# Mutations in a minibinder against a PTS EIIA domain

The target was a PTS EIIA type-2 domain-containing protein from Bacillota, possibly represented here by a single domain.

Target sequence: MNKIINSKLVRLDINGTNKKEIIVELAKLIEQEGRLNSIDEYVEEVLKREELSTTGIGFGVAIPHGKTNAVKVPTVAFGRSKNGVEWQSLDDNPVHMIFLLAVPEEEASNAHLKLLAALSRKLMDESFRQELLTIDSEEKLIELLETIFTN

Its site combined helical residues, including Arg49, Leu52 and the stretch from His112 to Arg129, with His65 and Lys67 on strands and Ile57, Phe59 and Leu90 in loops. The 65-residue binder faced it with two helices.

Starting binder: MKTKKELIKEYLKEAKEKTEALAKEVSKLVKKYREAGADPKILKKLKTMHFTLAQLIEILAEMAQ

Structure prediction before any mutation:
Amino acid sequence: MNKIINSKLVRLDINGTNKKEIIVELAKLIEQEGRLNSIDEYVEEVLKREELSTTGIGFGVAIPHGKTNAVKVPTVAFGRSKNGVEWQSLDDNPVHMIFLLAVPEEEASNAHLKLLAALSRKLMDESFRQELLTIDSEEKLIELLETIFTN
Amino acid sequence: MKTKKELIKEYLKEAKEKTEALAKEVSKLVKKYREAGADPKILKKLKTMHFTLAQLIEILAEMAQ
Repeated sequence: MNKIINSKLVRLDINGTNKKEIIVELAKLIEQEGRLNSIDEYVEEVLKREELSTTGIGFGVAIPHGKTNAVKVPTVAFGRSKNGVEWQSLDDNPVHMIFLLAVPEEEASNAHLKLLAALSRKLMDESFRQELLTIDSEEKLIELLETIFTN
Repeated sequence: MKTKKELIKEYLKEAKEKTEALAKEVSKLVKKYREAGADPKILKKLKTMHFTLAQLIEILAEMAQ
């Protein structure tokens, strides 16, 4: 069974220093989990979406995403950036948490909007955001992340 | 010399830009109210508005493609 997120889809200490590098870094996790037919096609779609408007929704969070047939199954990769990265966010703050969403084009319409809604419900809570930012146990971080997508 | 399809995309882009501007204003209100020690119920509603606007921006961006 393919969980939408697992321990192999998490990077607690992101190496990338800009939006594009981070998207590629997280996309490689998705590819390594066998969830992509073409990483290049998927990244191209994510960057195209990013050019339309920022996915830096505010509060230190970005939700870059791509809906394309290059994605086999719905997948989320999570990255954490201690120093923050510029994402031209809607509140002008740097981003410290990146949720890269990968959705097959054949899914029911609005599947990425449902994932965004699920993330929004949890991420509105400041204590939840602070927990994600500060938790050091990868195991507990995965448990916390899984609560976003189970309801 | 714009086609009907091109005009519709321009209208959607304009709506998206206005929605983005509103989201930025709501984020400023969240910051001001938090710094002033506002009622947590009001802060929650403002944050809900902000996240709802982010979702609307996504819908508008998708339609404008």

All structures and binding effects reported here were computed, not measured. Each variant was built on and compared with the reference, the best design up to that point. All mutations were in the binder.

## F51T/Q55Y

F51T/Q55Y, both in helix 2, was predicted to weaken binding. Phe51 had rested against the target's Ile57, Phe59, Ser120, Leu123 and Met124, whereas Gln55 only grazed target Ala117. The variant could not be placed reliably. A small, polar threonine probably covered that largely hydrophobic patch poorly, although the two mutations were not separated.

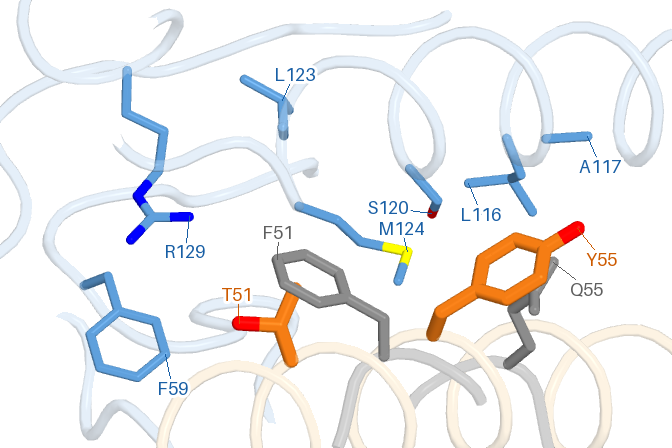
F51T/Q55Y near target Phe59, Ala117, Leu123 and Met124, with old side chains in gray, new ones in orange and target residues in blue. Throughout, dashed lines are the polar contacts of just the one model drawn; the text counts only contacts that most of the models share.

## H50Y/E62D

Computed binding was essentially unchanged by H50Y/E62D in helix 2. Tyr50 kept the histidine's hydrogen bond to the backbone of target Ile57 and its contact with Phe59, but packed against Ile57 and Gly58 instead of Leu90. Asp62 preserved the salt bridge to target Lys67 and added a hydrogen bond to His112. The binder's own Ile57 lost contact with target Leu90. Gains and losses may have balanced, and the reference was kept.

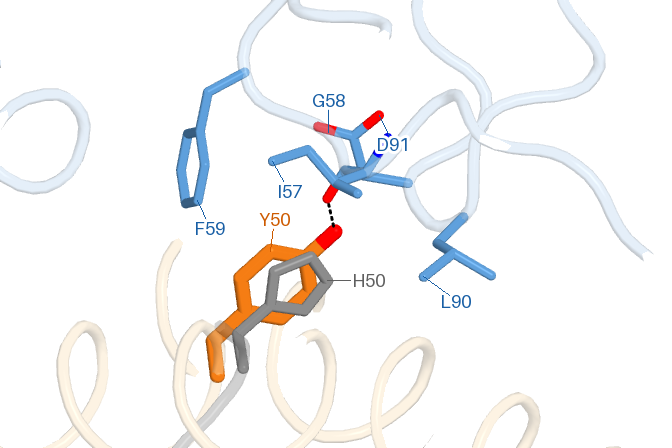
H50Y beside target Ile57, Gly58, Phe59 and Leu90.

## F51K/E62L

The F51K/E62L variant scored below the reference, with no dependable model of the complex. It put a charge where Phe51 had met the hydrophobic patch and removed the carboxylate that paired Glu62 with target Lys67. Either change could have contributed.

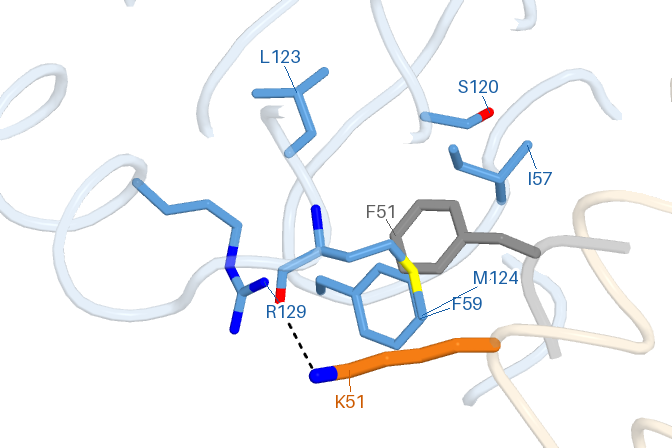
F51K facing target Ile57, Phe59, Leu123 and Met124.

## A54L/E58S

Computed binding went down with A54L/E58S in helix 2, and the binder's placement became uncertain. Ala54 had lain against target Ile57, while Glu58 had formed a salt bridge with target Arg49 and hydrogen bonds with His65 and His112. Leucine may have crowded the first position, and the short, neutral serine could not have replaced the salt bridge.

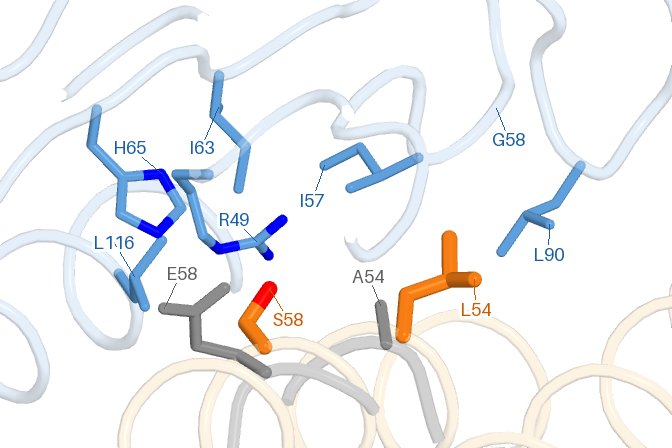
A54L/E58S near target Arg49, Ile57 and His65.

## F51Q

F51Q alone was predicted to be damaging and gave no reliable binding mode. This isolated the importance of Phe51. Glutamine's polar amide was presumably a poor substitute for an aromatic ring among the target's Ile57, Phe59, Leu123 and Met124.

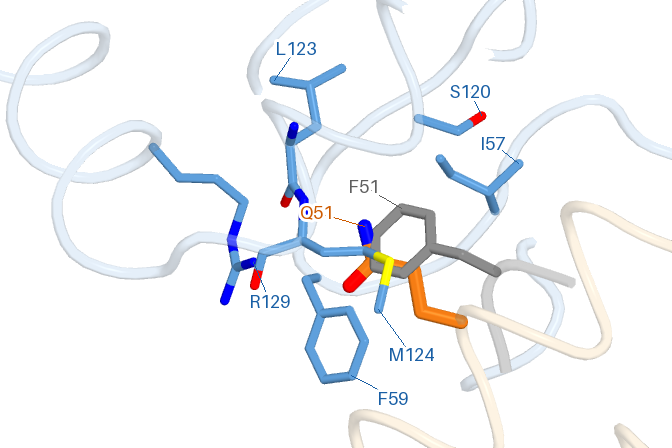
F51Q amid target Ile57, Phe59, Leu123 and Met124.

## E20K/E62I

E20K/E62I was predicted to be tolerated, scoring about level with the reference, which was retained. In helix 1, residue 20 went from brushing target Ser53 to brushing Leu90. Ile62 gave up the glutamate's contacts with target Lys67 and His112 and leaned on Ser109 and Leu113. Binder Ala23 gained packing against target Leu90 and binder Lys24 a salt bridge to target Asp92, while binder Gln65 left target Leu52. The Lys67 salt bridge thus appeared dispensable, at least alongside these new contacts.

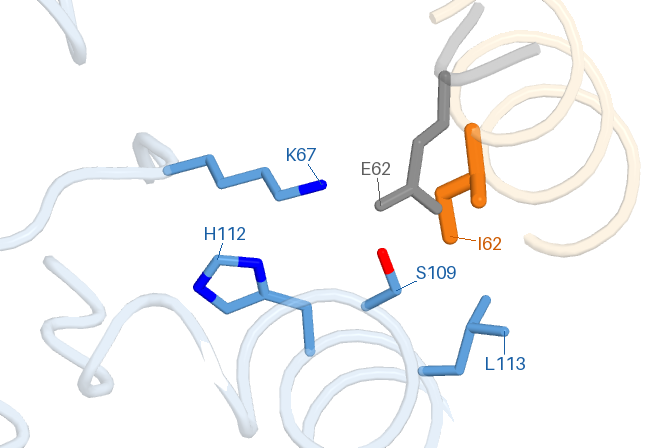
E62I with target Lys67, Ser109, His112 and Leu113.

## E58D/A61I

E58D/A61I in helix 2 was predicted to strengthen binding and became the reference. The shorter Asp58 kept the salt bridge to target Arg49 and the hydrogen bond to His65, lost the bond to His112 and packed against Leu116. Ala61 had scarcely reached the target, whereas Ile61 lay against its Arg49 and Leu52. Binder Glu20 also gained a hydrogen bond to target Ser53, and binder Gln65 lost contact with target Leu52. Filling the space at position 61 while conserving the acid at 58 plausibly explained the gain, though neither mutation was tested alone.

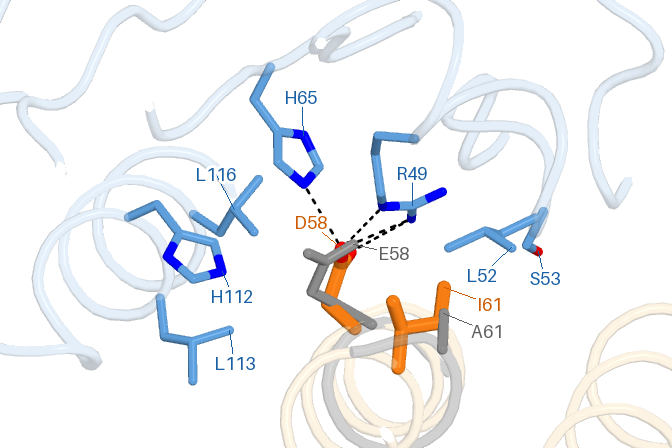
E58D/A61I among target Arg49, Leu52, His65 and Leu116.

## K47E

Computed binding went up with K47E, which was carried forward. Both side chains at this helix 2 position touched target Phe59, but lysine had placed a positive charge near target Arg129 in the starting model, and glutamate formed a salt bridge with it. That pairing evidently outweighed the new proximity to the target's negative Glu126.

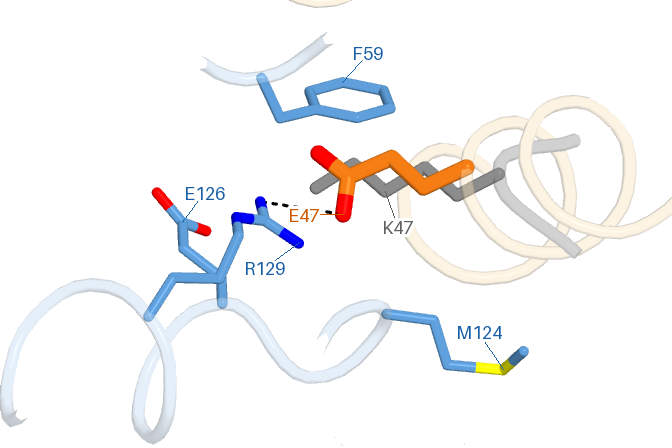
K47E near target Phe59, Glu126 and Arg129.

## F51K

On its own, F51K was predicted to bind far worse than the reference, and no convincing complex emerged. Burying a lysine charge against the target's Ile57, Phe59, Leu123 and Met124 would be costly, and the ring's packing would be lost. This mutation could therefore have sufficed for the earlier decline with F51K/E62L.

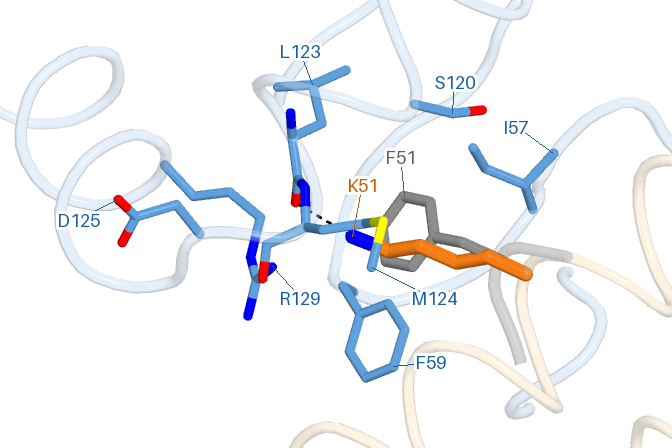
F51K against target Ile57, Phe59, Leu123 and Met124.

## K16F/A23Q

The helix 1 pair K16F/A23Q scored far below the reference and left the binding mode unresolved. Lys16 had donated a hydrogen bond to the backbone of target Leu52, which a phenylalanine side chain cannot do. Ala23 had only skimmed target Leu90, but may have lacked room for glutamine. Their separate effects remained unknown.

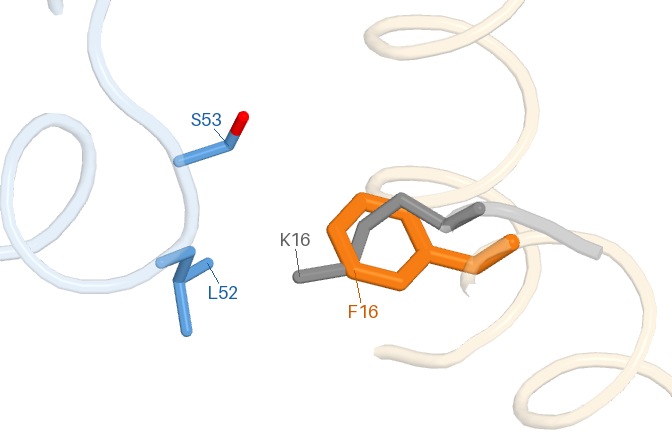
K16F beside target Leu52 and Ser53.

## A23S/A54K

A23S/A54K was predicted to be severely damaging, with no trustworthy placement of the binder. Serine was a modest change near target Leu90, whereas lysine introduced length and charge where Ala54 had met target Ile57. Together with A54L/E58S, this suggested limited room at position 54, although both variants carried a second mutation.

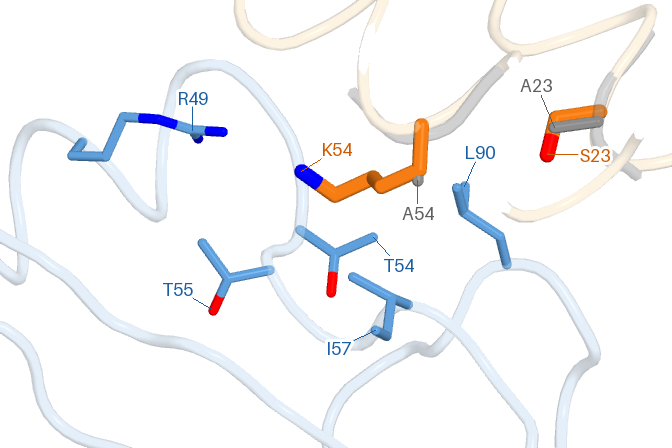
A23S/A54K near target Arg49, Ile57 and Leu90.

## S27Q/E62R

Computed binding fell sharply with S27Q/E62R. In helix 1, Gln27 kept the serine's contact with target Asp91 and also reached Phe59. Arg62 still packed against and hydrogen-bonded to target His112, but the salt bridge to Lys67 was gone. Since a variant with Ile62 had tolerated that loss, repulsion from Lys67 or the extra bulk at position 27 seemed a likelier cause.

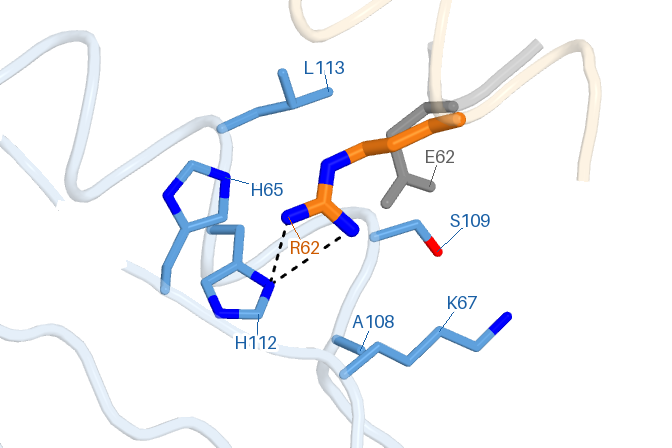
E62R with target His65, Lys67, His112 and Leu113.

## Q55Y/E62D

Q55Y/E62D scored above the reference and replaced it. Gln55 had by then been resting on target Ser120, whereas Tyr55 spread over Leu113, Leu116 and Ala117, a nonpolar helix surface suited to a ring. Asp62 held the salt bridge to target Lys67 but lost the contacts with His112. Tyrosine was the likelier source of the gain, since E62D had earlier appeared in a neutral variant. The result also pointed to threonine as the liability in F51T/Q55Y.

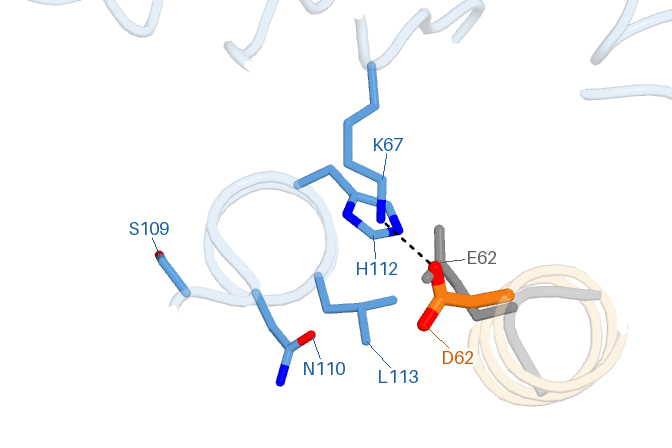
E62D near target Lys67, His112 and Leu113.

## V30M/F51L/Y55W

V30M/F51L/Y55W was predicted to weaken binding greatly. Met30 in helix 1 touched target Phe59, as valine had. Leu51 retained the target's Ile57, Phe59 and Met124 but no longer reached Leu123, and Trp55 kept Ala117 while losing Leu113 and Leu116. Around the target's Leu90 and Asp91, binder His50 and Ile57 gained contacts and binder Lys24 lost its packing. The reduced coverage of the target's leucines suggested that shape mattered as well as hydrophobicity.

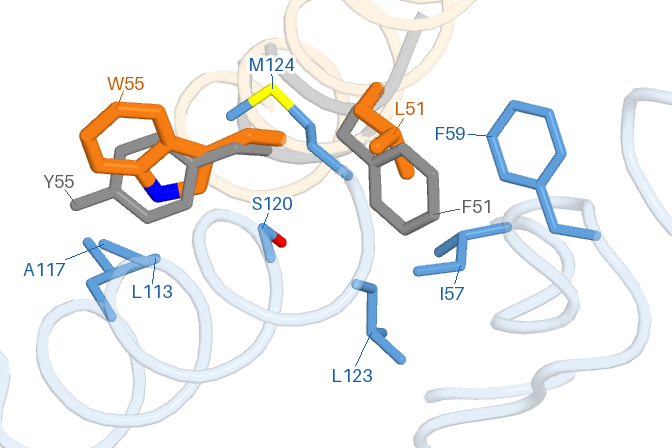
F51L/Y55W facing target Phe59, Leu113, Ala117 and Leu123.

## E47R/I61Y/D62N

The helix 2 variant E47R/I61Y/D62N was predicted to bind much worse, and its position on the target was poorly defined. Arg47 restored a positive charge near target Arg129, undoing the pairing gained with K47E. Tyr61 added bulk where isoleucine had fitted against target Arg49 and Leu52, and Asn62 removed the charge opposite target Lys67. Only position 47 had support from a single mutation as a likely cause.

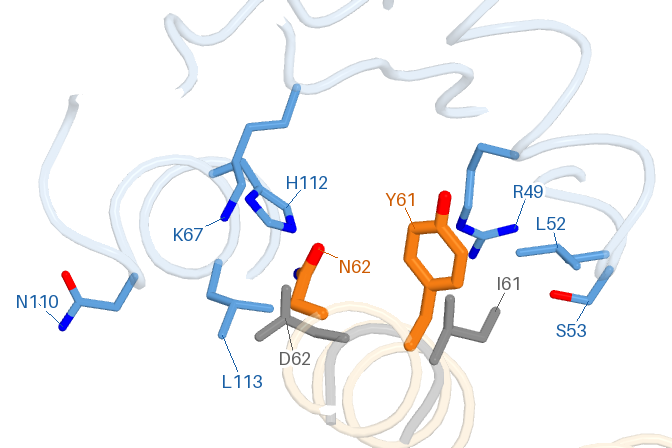
I61Y/D62N near target Arg49, Leu52, Lys67 and His112.

## T48Y/I61E

T48Y/I61E in helix 2 lowered computed binding substantially. Tyr48 contacted target Met124, as threonine had. Glu61 still lay against target Arg49 and Leu52 and gained a hydrogen bond to Ser53, while binder Asp58 bonded to target His112. However, binder Lys16 and Glu20 lost their hydrogen bonds to the target's Leu52 backbone and Ser53, respectively. A carboxylate beside Leu52 may have disturbed this edge of the interface, though Tyr48 could also have contributed.

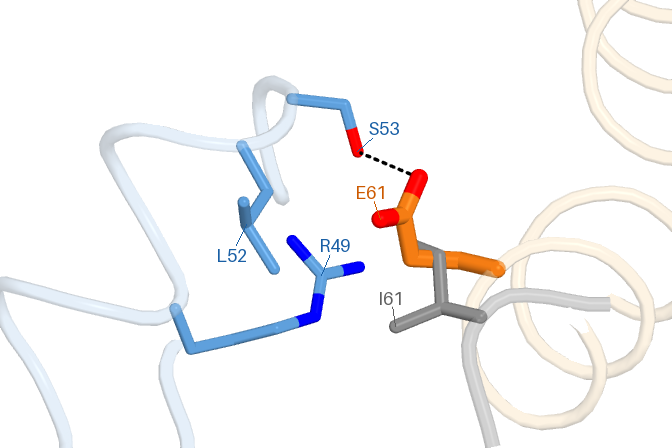
I61E beside target Arg49, Leu52 and Ser53.

## S27A/V30I/A36K

S27A/V30I/A36K in helix 1 was predicted to be advantageous and was adopted. Ala27 and Ile30 kept the existing contacts with target Asp91 and Phe59, respectively, and residue 36 had no persistent target contact before or after. Binder His50 gained packing against target Leu90. These small shifts did not clearly explain the gain, though alanine's helix propensity or isoleucine's larger surface may have helped.

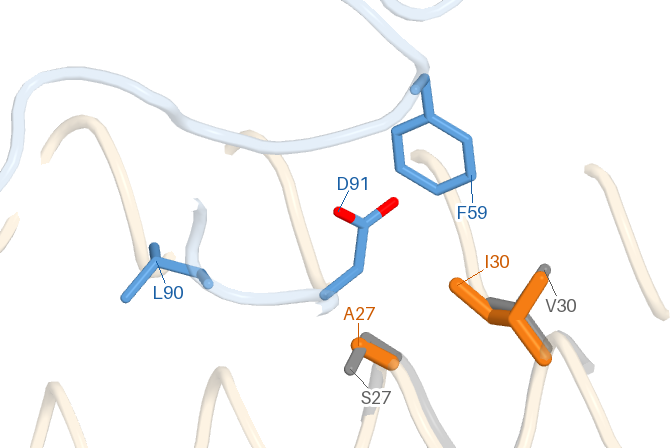
S27A/V30I near target Phe59, Leu90 and Asp91.

## The resulting design

The best design carried S27A/V30I/A36K/K47E/Q55Y/E58D/A61I/E62D. It was predicted to bind far better than the starting binder, and its interface was modelled with confidence.

Final binder: MKTKKELIKEYLKEAKEKTEALAKEVAKLIKKYREKGADPKILKKLETMHFTLAYLIDILIDMAQ

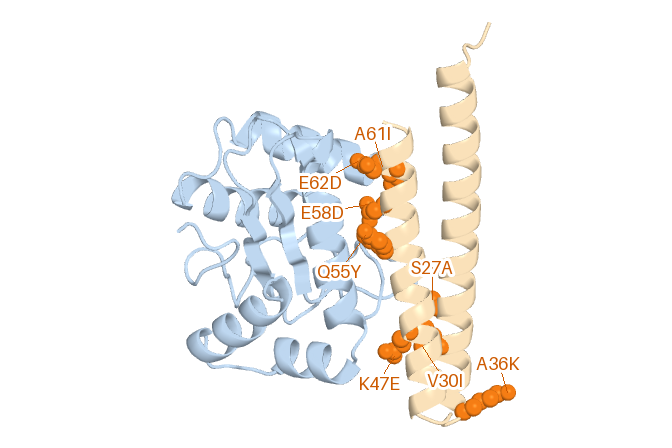
The final complex, with the target in pale blue, the binder in pale orange and side chains that differ from the start as orange spheres.

## What the predictions favored

Helix 2 carried most of the interface. The predictions favored phenylalanine at binder position 51, over the target's Ile57, Phe59, Leu123 and Met124, and an acid at 47, opposite target Arg129. Both preferences were supported by single mutations.

Combined mutations pointed to tyrosine at 55, along target Leu113, Leu116 and Ala117, and isoleucine at 61, against target Arg49 and Leu52. They also favored a small residue at 54 beside target Ile57 and an acid at 58 facing target Arg49 and His65. Position 62 was more permissive, with aspartate pairing with target Lys67 in the final model.

Helix 1 supported the edges. Lys16 and Glu20 hydrogen-bonded to the target's Leu52 backbone and Ser53, while Ala27 and Ile30 met target Asp91 and Phe59.

The clearest things to avoid were polar or charged residues at 51 and positive charge at 47. Less certainly, the predictions disfavored bulk at 54, arginine at 62, glutamate or tyrosine at 61, loss of Lys16, and replacing Phe51 and Tyr55 with hydrophobic side chains of a different shape.